# Shaping a minibinder for a dynein stalk protein

The surface this binder covers is mostly helical. The target's Phe47, Ile48, Val55 and Leu59 form a hydrophobic strip, bordered by polar residues such as Asp40, His43, Gln44, Arg45 and Asp58, with a separate patch around Ala134 and Lys135. The target is a dynein heavy chain coiled coil stalk domain-containing protein from *Puccinia striiformis*, possibly just one domain of it.

Target sequence: MSVTQSITKKKEADFKLNQILDGCQEAELKQKDLIQIQADLEHQRSFISKCSSVVIRDLADAEPAIKEAQAAVRNIEKRHLKELGTMGSPHEGVKLVMQSVCTILGRGTEDWKAMQGILRNNNFITSIMNFDTAKKVDHALCEKMNNNSLNLPSFNFDSIIQASNAGGPLCKWVIAQVKFSET

The starting binder has 65 residues and three helices: SGLSVDELTLDELNEMSTRIIHYLLRRAKRMTDPEERRKAIAEDLSKMGPSPLKIWEKEAKEFFQ

Structure prediction before any mutation:
């Protein structure tokens, strides 16, 4: 074996050894990750197990109204959304529903045309579906909604649906946000 | 009961813990007496190991702004 061939074989062996050592290091890192995942699992299981059955039951009872309202909004027909989005002179109750929805979503409420722009946004329904009621609806917002919207006898699904097929489900969703937060 | 926490994935456990933590934070936020609120939070925190506590700290920052 020539000196040149011996040097080449040593370099090949060194490369293979470094590949093996890198693989061992990767396996050690994966083992540490698995140990951490197992610890995280046990921490979460322990916490959930310590929560009273009252807390778990209250969560299960308080969420159905939100889910029902979300389903009603998801099932709004596209033609009904278009009708609301092109309505030039809205019924007062329909306008109030849109103002209430926009207020809860943290959007502007002064101009009907601007609110129609919000409704026509491709993300409008998704924003309602992904809305985090527990974080975003505080006491001040509930008082505002009760004082400005829910206090009116006509602010309900049955009254609003007569003026707008899209408005009814949206009204139901507004009411669900406020009622969930008051429980 | 009927809850089988041993069969849930870590992602499912994290989601359930987050929902419970949101409930606890909302309950605490509704308390008007600051001393009662501190006591309730301390009791809630006493049930948390490192992973639920990390979730609580993150969510409390967003929840109270």

Every structure here, and every gain, loss or tie, is a computational estimate rather than a measurement.

## 1. Tyr23→Asn + Lys47→Ile

The binder's Tyr23, on helix 1, rests against the target's Val55, Asp58 and Leu59 and hydrogen-bonds to Asp58. Its Lys47, on helix 2, touches the target's Lys50.

Against the running best, still the starting design, this mutant likely loses on binding. Its placement is too uncertain to read contacts from. Asparagine may be too small to replace the ring, though either swap could be responsible.

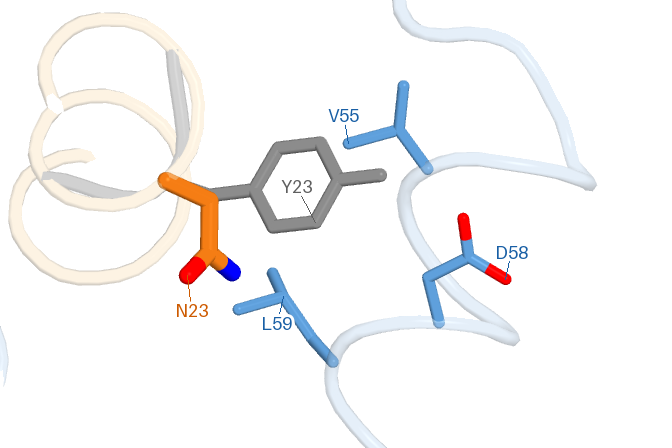
Tyr23→Asn, laid onto the earlier design's pose near the target's Val55, Asp58 and Leu59, with the old side chain gray, the new one orange and target residues blue. Only one of the repeated predictions is pictured each time, with dashes for its possible hydrogen bonds; some don't hold up in repeat predictions, and the text doesn't count them.

## 2. Ser51→Ile + Pro52→Asn + Ile55→Met

On binder helix 3, Ser51 hydrogen-bonds to the target's Asp40 and His43. Pro52 nestles against the target's His43, Gln44 and Phe47, while Ile55 grazes Gln44.

One would expect this mutant to bind more weakly than the running best. Again no reliable pose emerges. Losing both the serine hydroxyl and the rigid proline may unsettle this end of the helix.

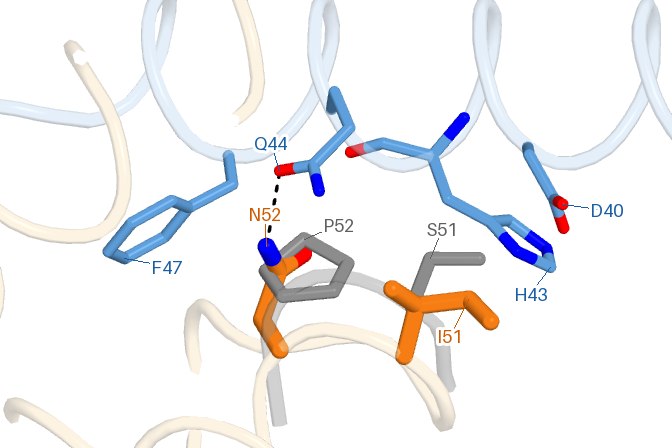
Pro52→Asn and Ser51→Ile beside the target's Asp40, His43, Gln44 and Phe47.

## 3. Leu3→Glu + Thr9→Glu

Early in helix 1, the binder's Leu3 has no lasting contact, and Thr9 only brushes the target's Leu41.

Predicted engagement of the target intensifies, and this mutant becomes the running best. Glu9 lies against the target's Leu41 and forms a salt bridge with Arg45, while Glu3 just reaches Leu34. The binder's Val5 loses its contacts, but Glu7 now meets the target's Ile37. The new charge pair plausibly helps, although neither swap is tested alone.

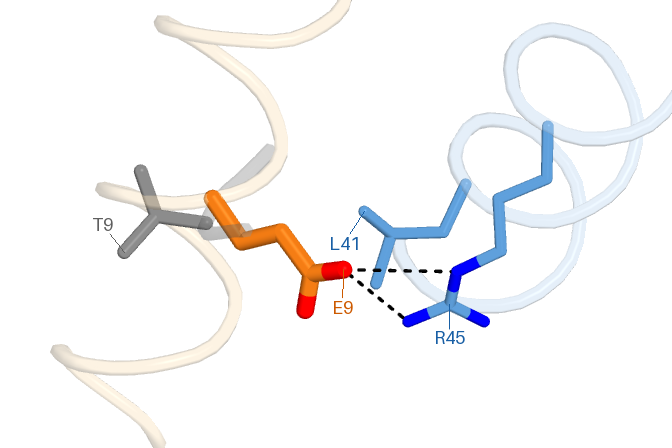
Thr9→Glu beside the target's Leu41 and Arg45.

## 4. Val5→Glu + His22→Phe

In the new running best, neither of these helix 1 residues holds a steady target contact.

Mutant versus running best: they are predicted to bind about the same, so the swaps are dropped. Glu5 stays free, and Phe22 covers the target's Ala134 and Lys135. That gain may be offset by a lost hydrogen bond from the binder's Arg30 to the target's Thr183 backbone.

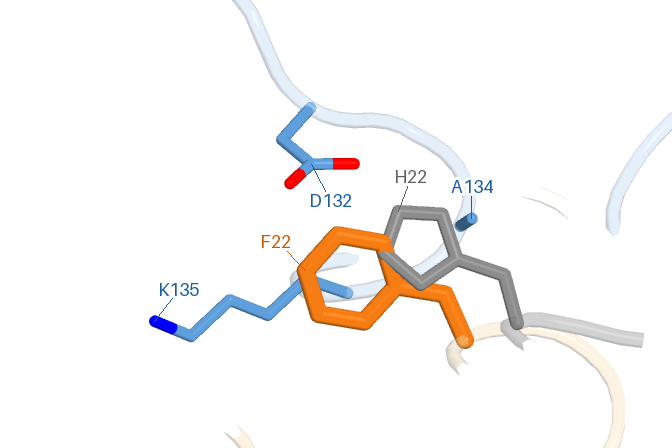
His22→Phe near the target's Asp132, Ala134 and Lys135.

## 5. Asp11→Glu + His22→Phe

The binder's Asp11, also on helix 1, is as unengaged as His22.

The computed outcome is essentially no change, and the running best stays. Glu11 finds no partner and Phe22 only skims the target's Ala134, suggesting that the ring is loosely seated.

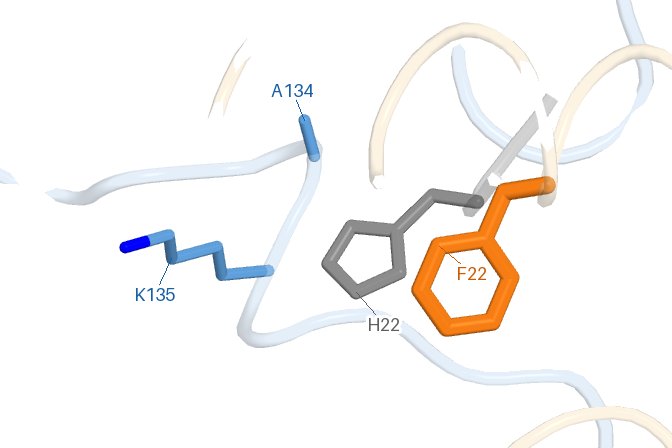
His22→Phe beside the target's Ala134 and Lys135.

## 6. Glu15→Gln + His22→Phe

Glu15 is another helix 1 residue without a regular partner on the target.

This mutant is predicted to bind about as tightly as the running best and is set aside. Gln15 remains unengaged. Phe22 meets the target's Ala134 and Lys135, but the binder's Arg26 and Arg30 lose contacts with Phe180 and Thr183, perhaps cancelling any benefit.

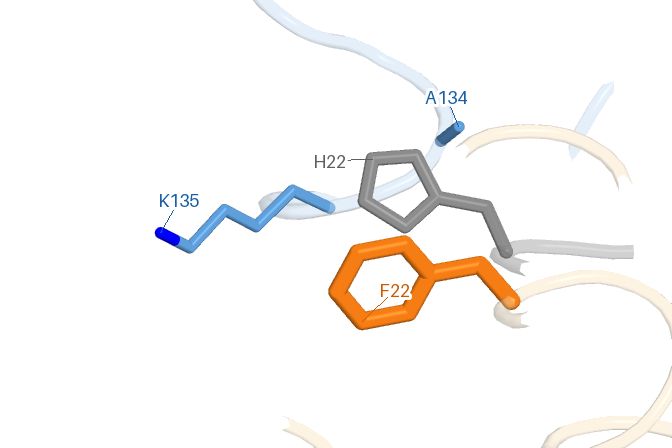
His22→Phe with the target's Ala134 and Lys135.

## 7. Asp11→Glu + His22→Phe + Leu24→Phe

Unlike the idle Asp11 and His22, the binder's Leu24 already leans on the target's Phe47 from helix 1.

Against the running best, this mutant likely ties and is not kept. Phe24 spreads across the target's Phe47, Cys51 and Val55, Phe22 covers Ala134 and Lys135, and Glu11 stays free. Broader contact does not guarantee a better prediction.

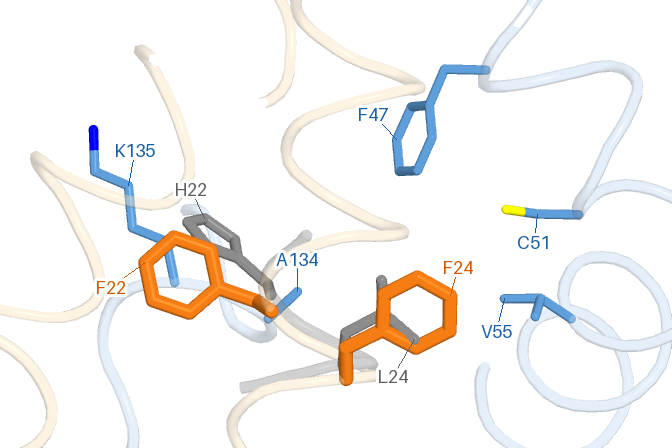
Leu24→Phe and His22→Phe with the target's Phe47, Cys51, Val55, Ala134 and Lys135.

## 8. His22→Phe + Leu24→Phe + Asp44→Asn

Of these binder residues, only Leu24 touches the target steadily, at Phe47. Asp44 sits on helix 2.

One would expect this mutant to bind more tightly, and it becomes the running best. Phe22 meets the target's Ala134 and Lys135, Phe24 meets Val55, and Asn44 grazes Phe47. The binder's Arg27 gains a salt bridge to the target's Asp58.

Mutant 7 has both rings too, which points toward Asn44: a neutral amide may suit the hydrophobic strip better than a carboxylate. The two mutants also differ at position 11, however, so the credit is uncertain.

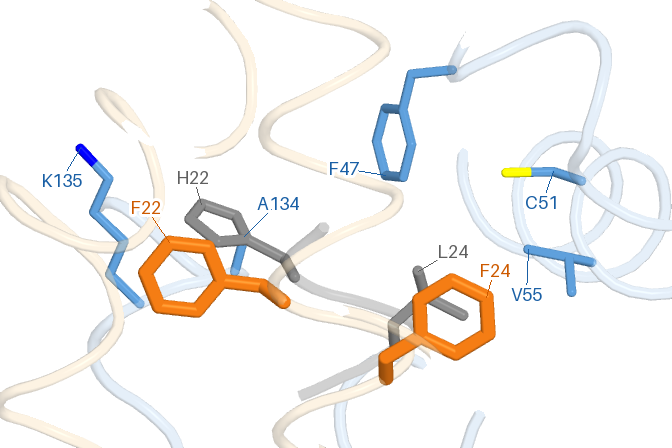
Leu24→Phe and His22→Phe near the target's Phe47, Cys51, Val55, Ala134 and Lys135.

## 9. Tyr23→Phe + Ser51→Ile

The binder's Tyr23 now touches the target's Val55, Asp58, Leu59 and Thr183, hydrogen-bonding to Asp58. Ser51 still bonds to the target's Asp40 and His43.

Predicted engagement wanes sharply, and the mutant is discarded. Phe23 keeps its other neighbors but loses Asp58, while Ile51 presses against the target's Asp40 and Gln44. Removing two hydroxyls removes their hydrogen bonds, probably leaving polar target groups poorly satisfied.

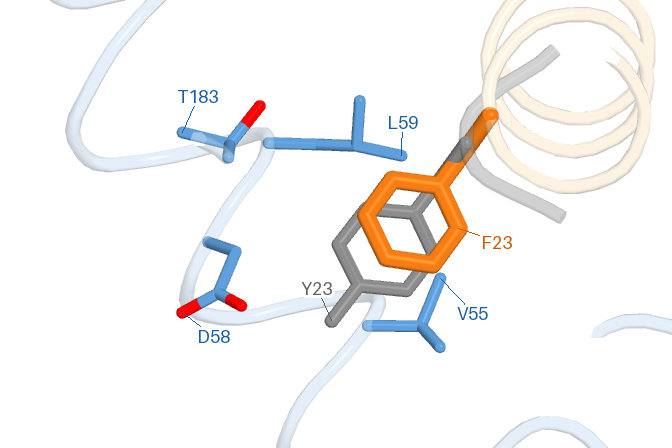
Tyr23→Phe among the target's Val55, Asp58, Leu59 and Thr183.

## 10. Phe22→Ile + Phe63→Glu

The binder's Phe22 covers the target's Ala134 and Lys135, while Phe63, on helix 3, lightly touches Lys135.

Mutant versus running best: the mutant is predicted to bind more weakly and is dropped. Ile22 retains only Lys135, and Glu63 finds no partner, although the binder's Glu62 gains a salt bridge to that lysine. Removing both rings may leave this patch less well covered.

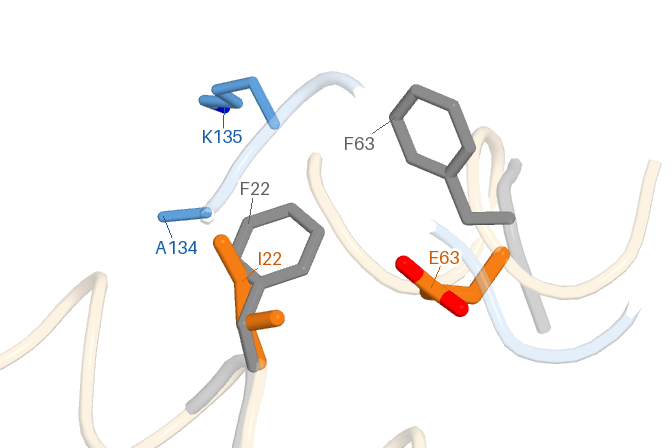
Phe22→Ile and Phe63→Glu near the target's Ala134 and Lys135.

## 11. Met16→Leu + Phe22→Arg + Asn44→Asp

On helix 1, the binder's Met16 reaches the target's Ile48 and Ile56, and Phe22 covers Ala134 and Lys135. Asn44 brushes the target's Phe47.

The computed outcome is a decline, so the running best stands. Leu16 reaches only Ile48, Asp44 loses contact, and Arg22 brings a positive charge close to the target's Lys135. Lost packing and repulsion could both contribute.

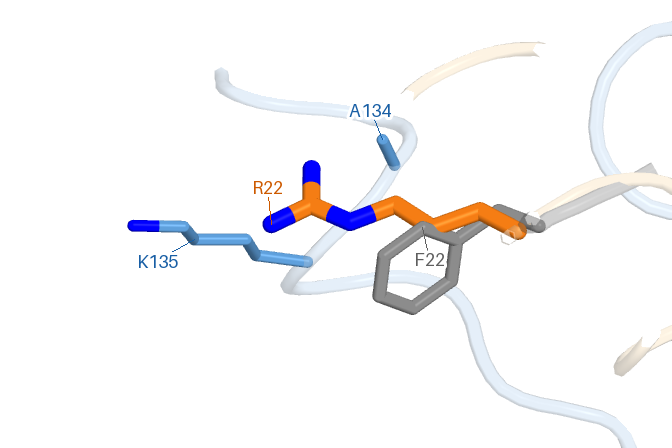
Phe22→Arg beside the target's Ala134 and Lys135.

## 12. Tyr23→Phe + Pro52→Asn

The binder's Tyr23 hydrogen-bonds to the target's Asp58 beside Val55, Leu59 and Thr183. Pro52 fits against the target's His43, Gln44 and Phe47.

This mutant is predicted to bind less tightly than the running best and is not kept. Phe23 retains only Val55 and Leu59. Asn52 hydrogen-bonds to Gln44 but loses His43. Every mutant lacking Tyr23 has fared worse, suggesting that its hydroxyl matters, though each carries another swap.

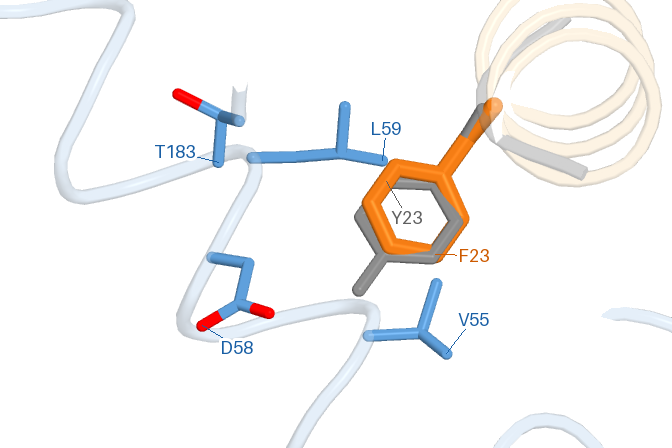
Tyr23→Phe with the target's Val55, Asp58, Leu59 and Thr183.

## 13. Phe22→Arg + Met48→Ala

The binder's Phe22 lies over the target's Ala134 and Lys135. Met48, in the loop before helix 3, touches the target's Phe47.

Against the running best, this mutant likely loses by a wide margin and is discarded. Arg22 now forms a salt bridge with the target's Asp132, so repulsion from Lys135 cannot explain both arginine mutants. Ala48 still touches Phe47 but offers much less hydrophobic surface, a possible cause of the drop.

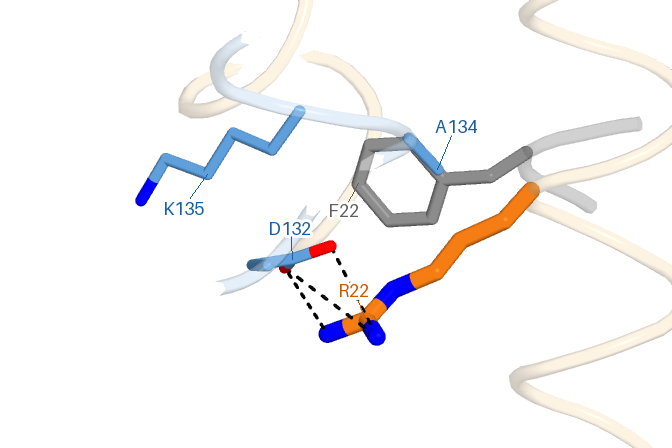
Phe22→Arg near the target's Asp132, Ala134 and Lys135.

## 14. Glu9→Ser + Ile20→Trp

The binder's Glu9 touches the target's Leu41 and pairs with Arg45. Ile20, midway along helix 1, sits among the target's Phe47, Ile48, Cys51, Val55 and Ile56.

One would expect this mutant to bind far more weakly, so the running best remains. The model cannot place it with confidence. Tryptophan is probably too bulky for this site, and serine cannot form the salt bridge.

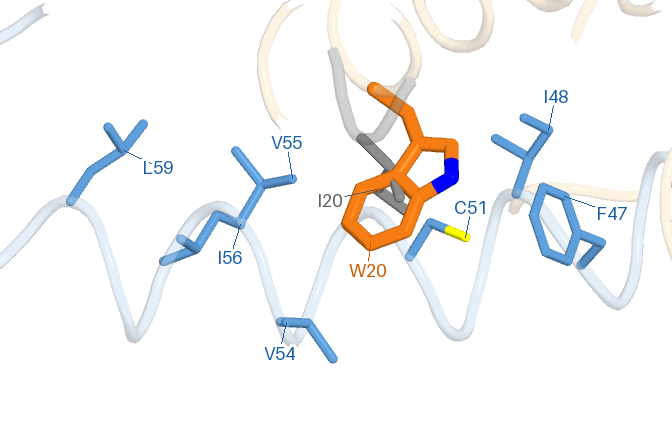
Ile20→Trp among the target's Phe47, Ile48, Cys51, Val55 and Ile56.

## 15. Glu15→Gln + Glu57→Lys

Neither the binder's Glu15, on helix 1, nor its Glu57, on helix 3, steadily touches the target.

Predicted engagement intensifies, making this mutant the running best. Neither new side chain touches the target either. The binder's Glu62 gains a salt bridge to the target's Lys135, while Arg27 loses its bridge to Asp58. The contacts do not explain the improvement.

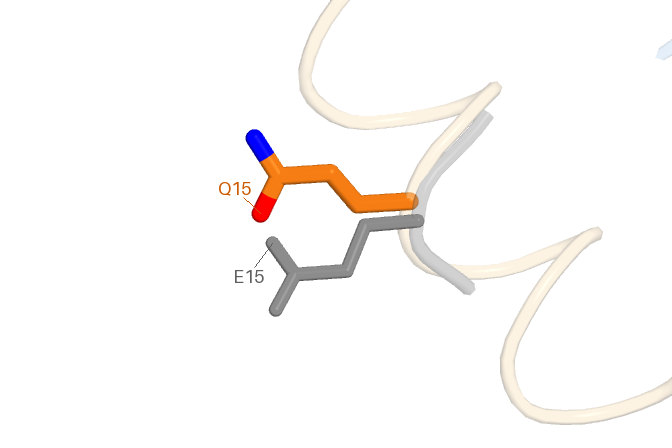
Glu15→Gln, with no target residue close enough to be drawn.

## What this target wants

The overall best is mutant 15, predicted to bind far better than the start. It carries Leu3→Glu + Thr9→Glu + Glu15→Gln + His22→Phe + Leu24→Phe + Asp44→Asn + Glu57→Lys.

Final sequence: SGESVDELELDELNQMSTRIIFYFLRRAKRMTDPEERRKAIAENLSKMGPSPLKIWKKEAKEFFQ

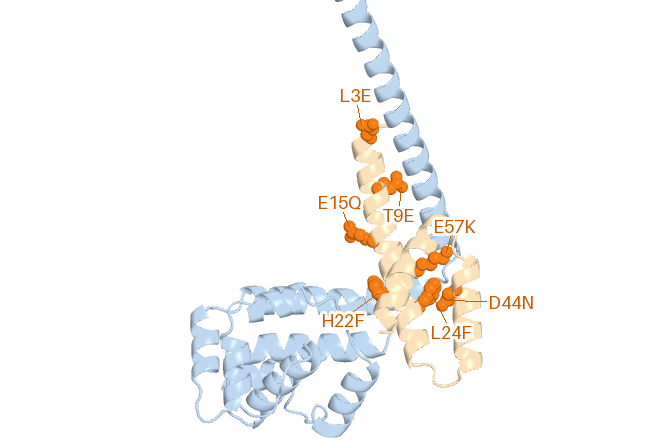
The whole final complex, with the target pale blue, the binder pale orange and side chains that differ from the start as orange spheres.

The predictions favor a hydrophobic center, with the binder's Met16, Ile20, Phe24 and Met48 covering the strip around the target's Phe47 and Ile48. Around it they favor matched polar groups: binder Tyr23 for target Asp58, Ser51 for Asp40 and His43, and Glu9 for Arg45. The binder's Pro52 fits against the target's His43 and Phe47, while Phe22, Glu59 and Glu62 surround Lys135. A neutral residue at binder position 44 may also help.

The predictions disfavor losing the hydroxyls at binder positions 23 and 51, replacing Pro52, enlarging Ile20 to tryptophan, shrinking Met48, or exchanging Phe22 for arginine or isoleucine. Because swaps always come in groups, each preference remains an inference.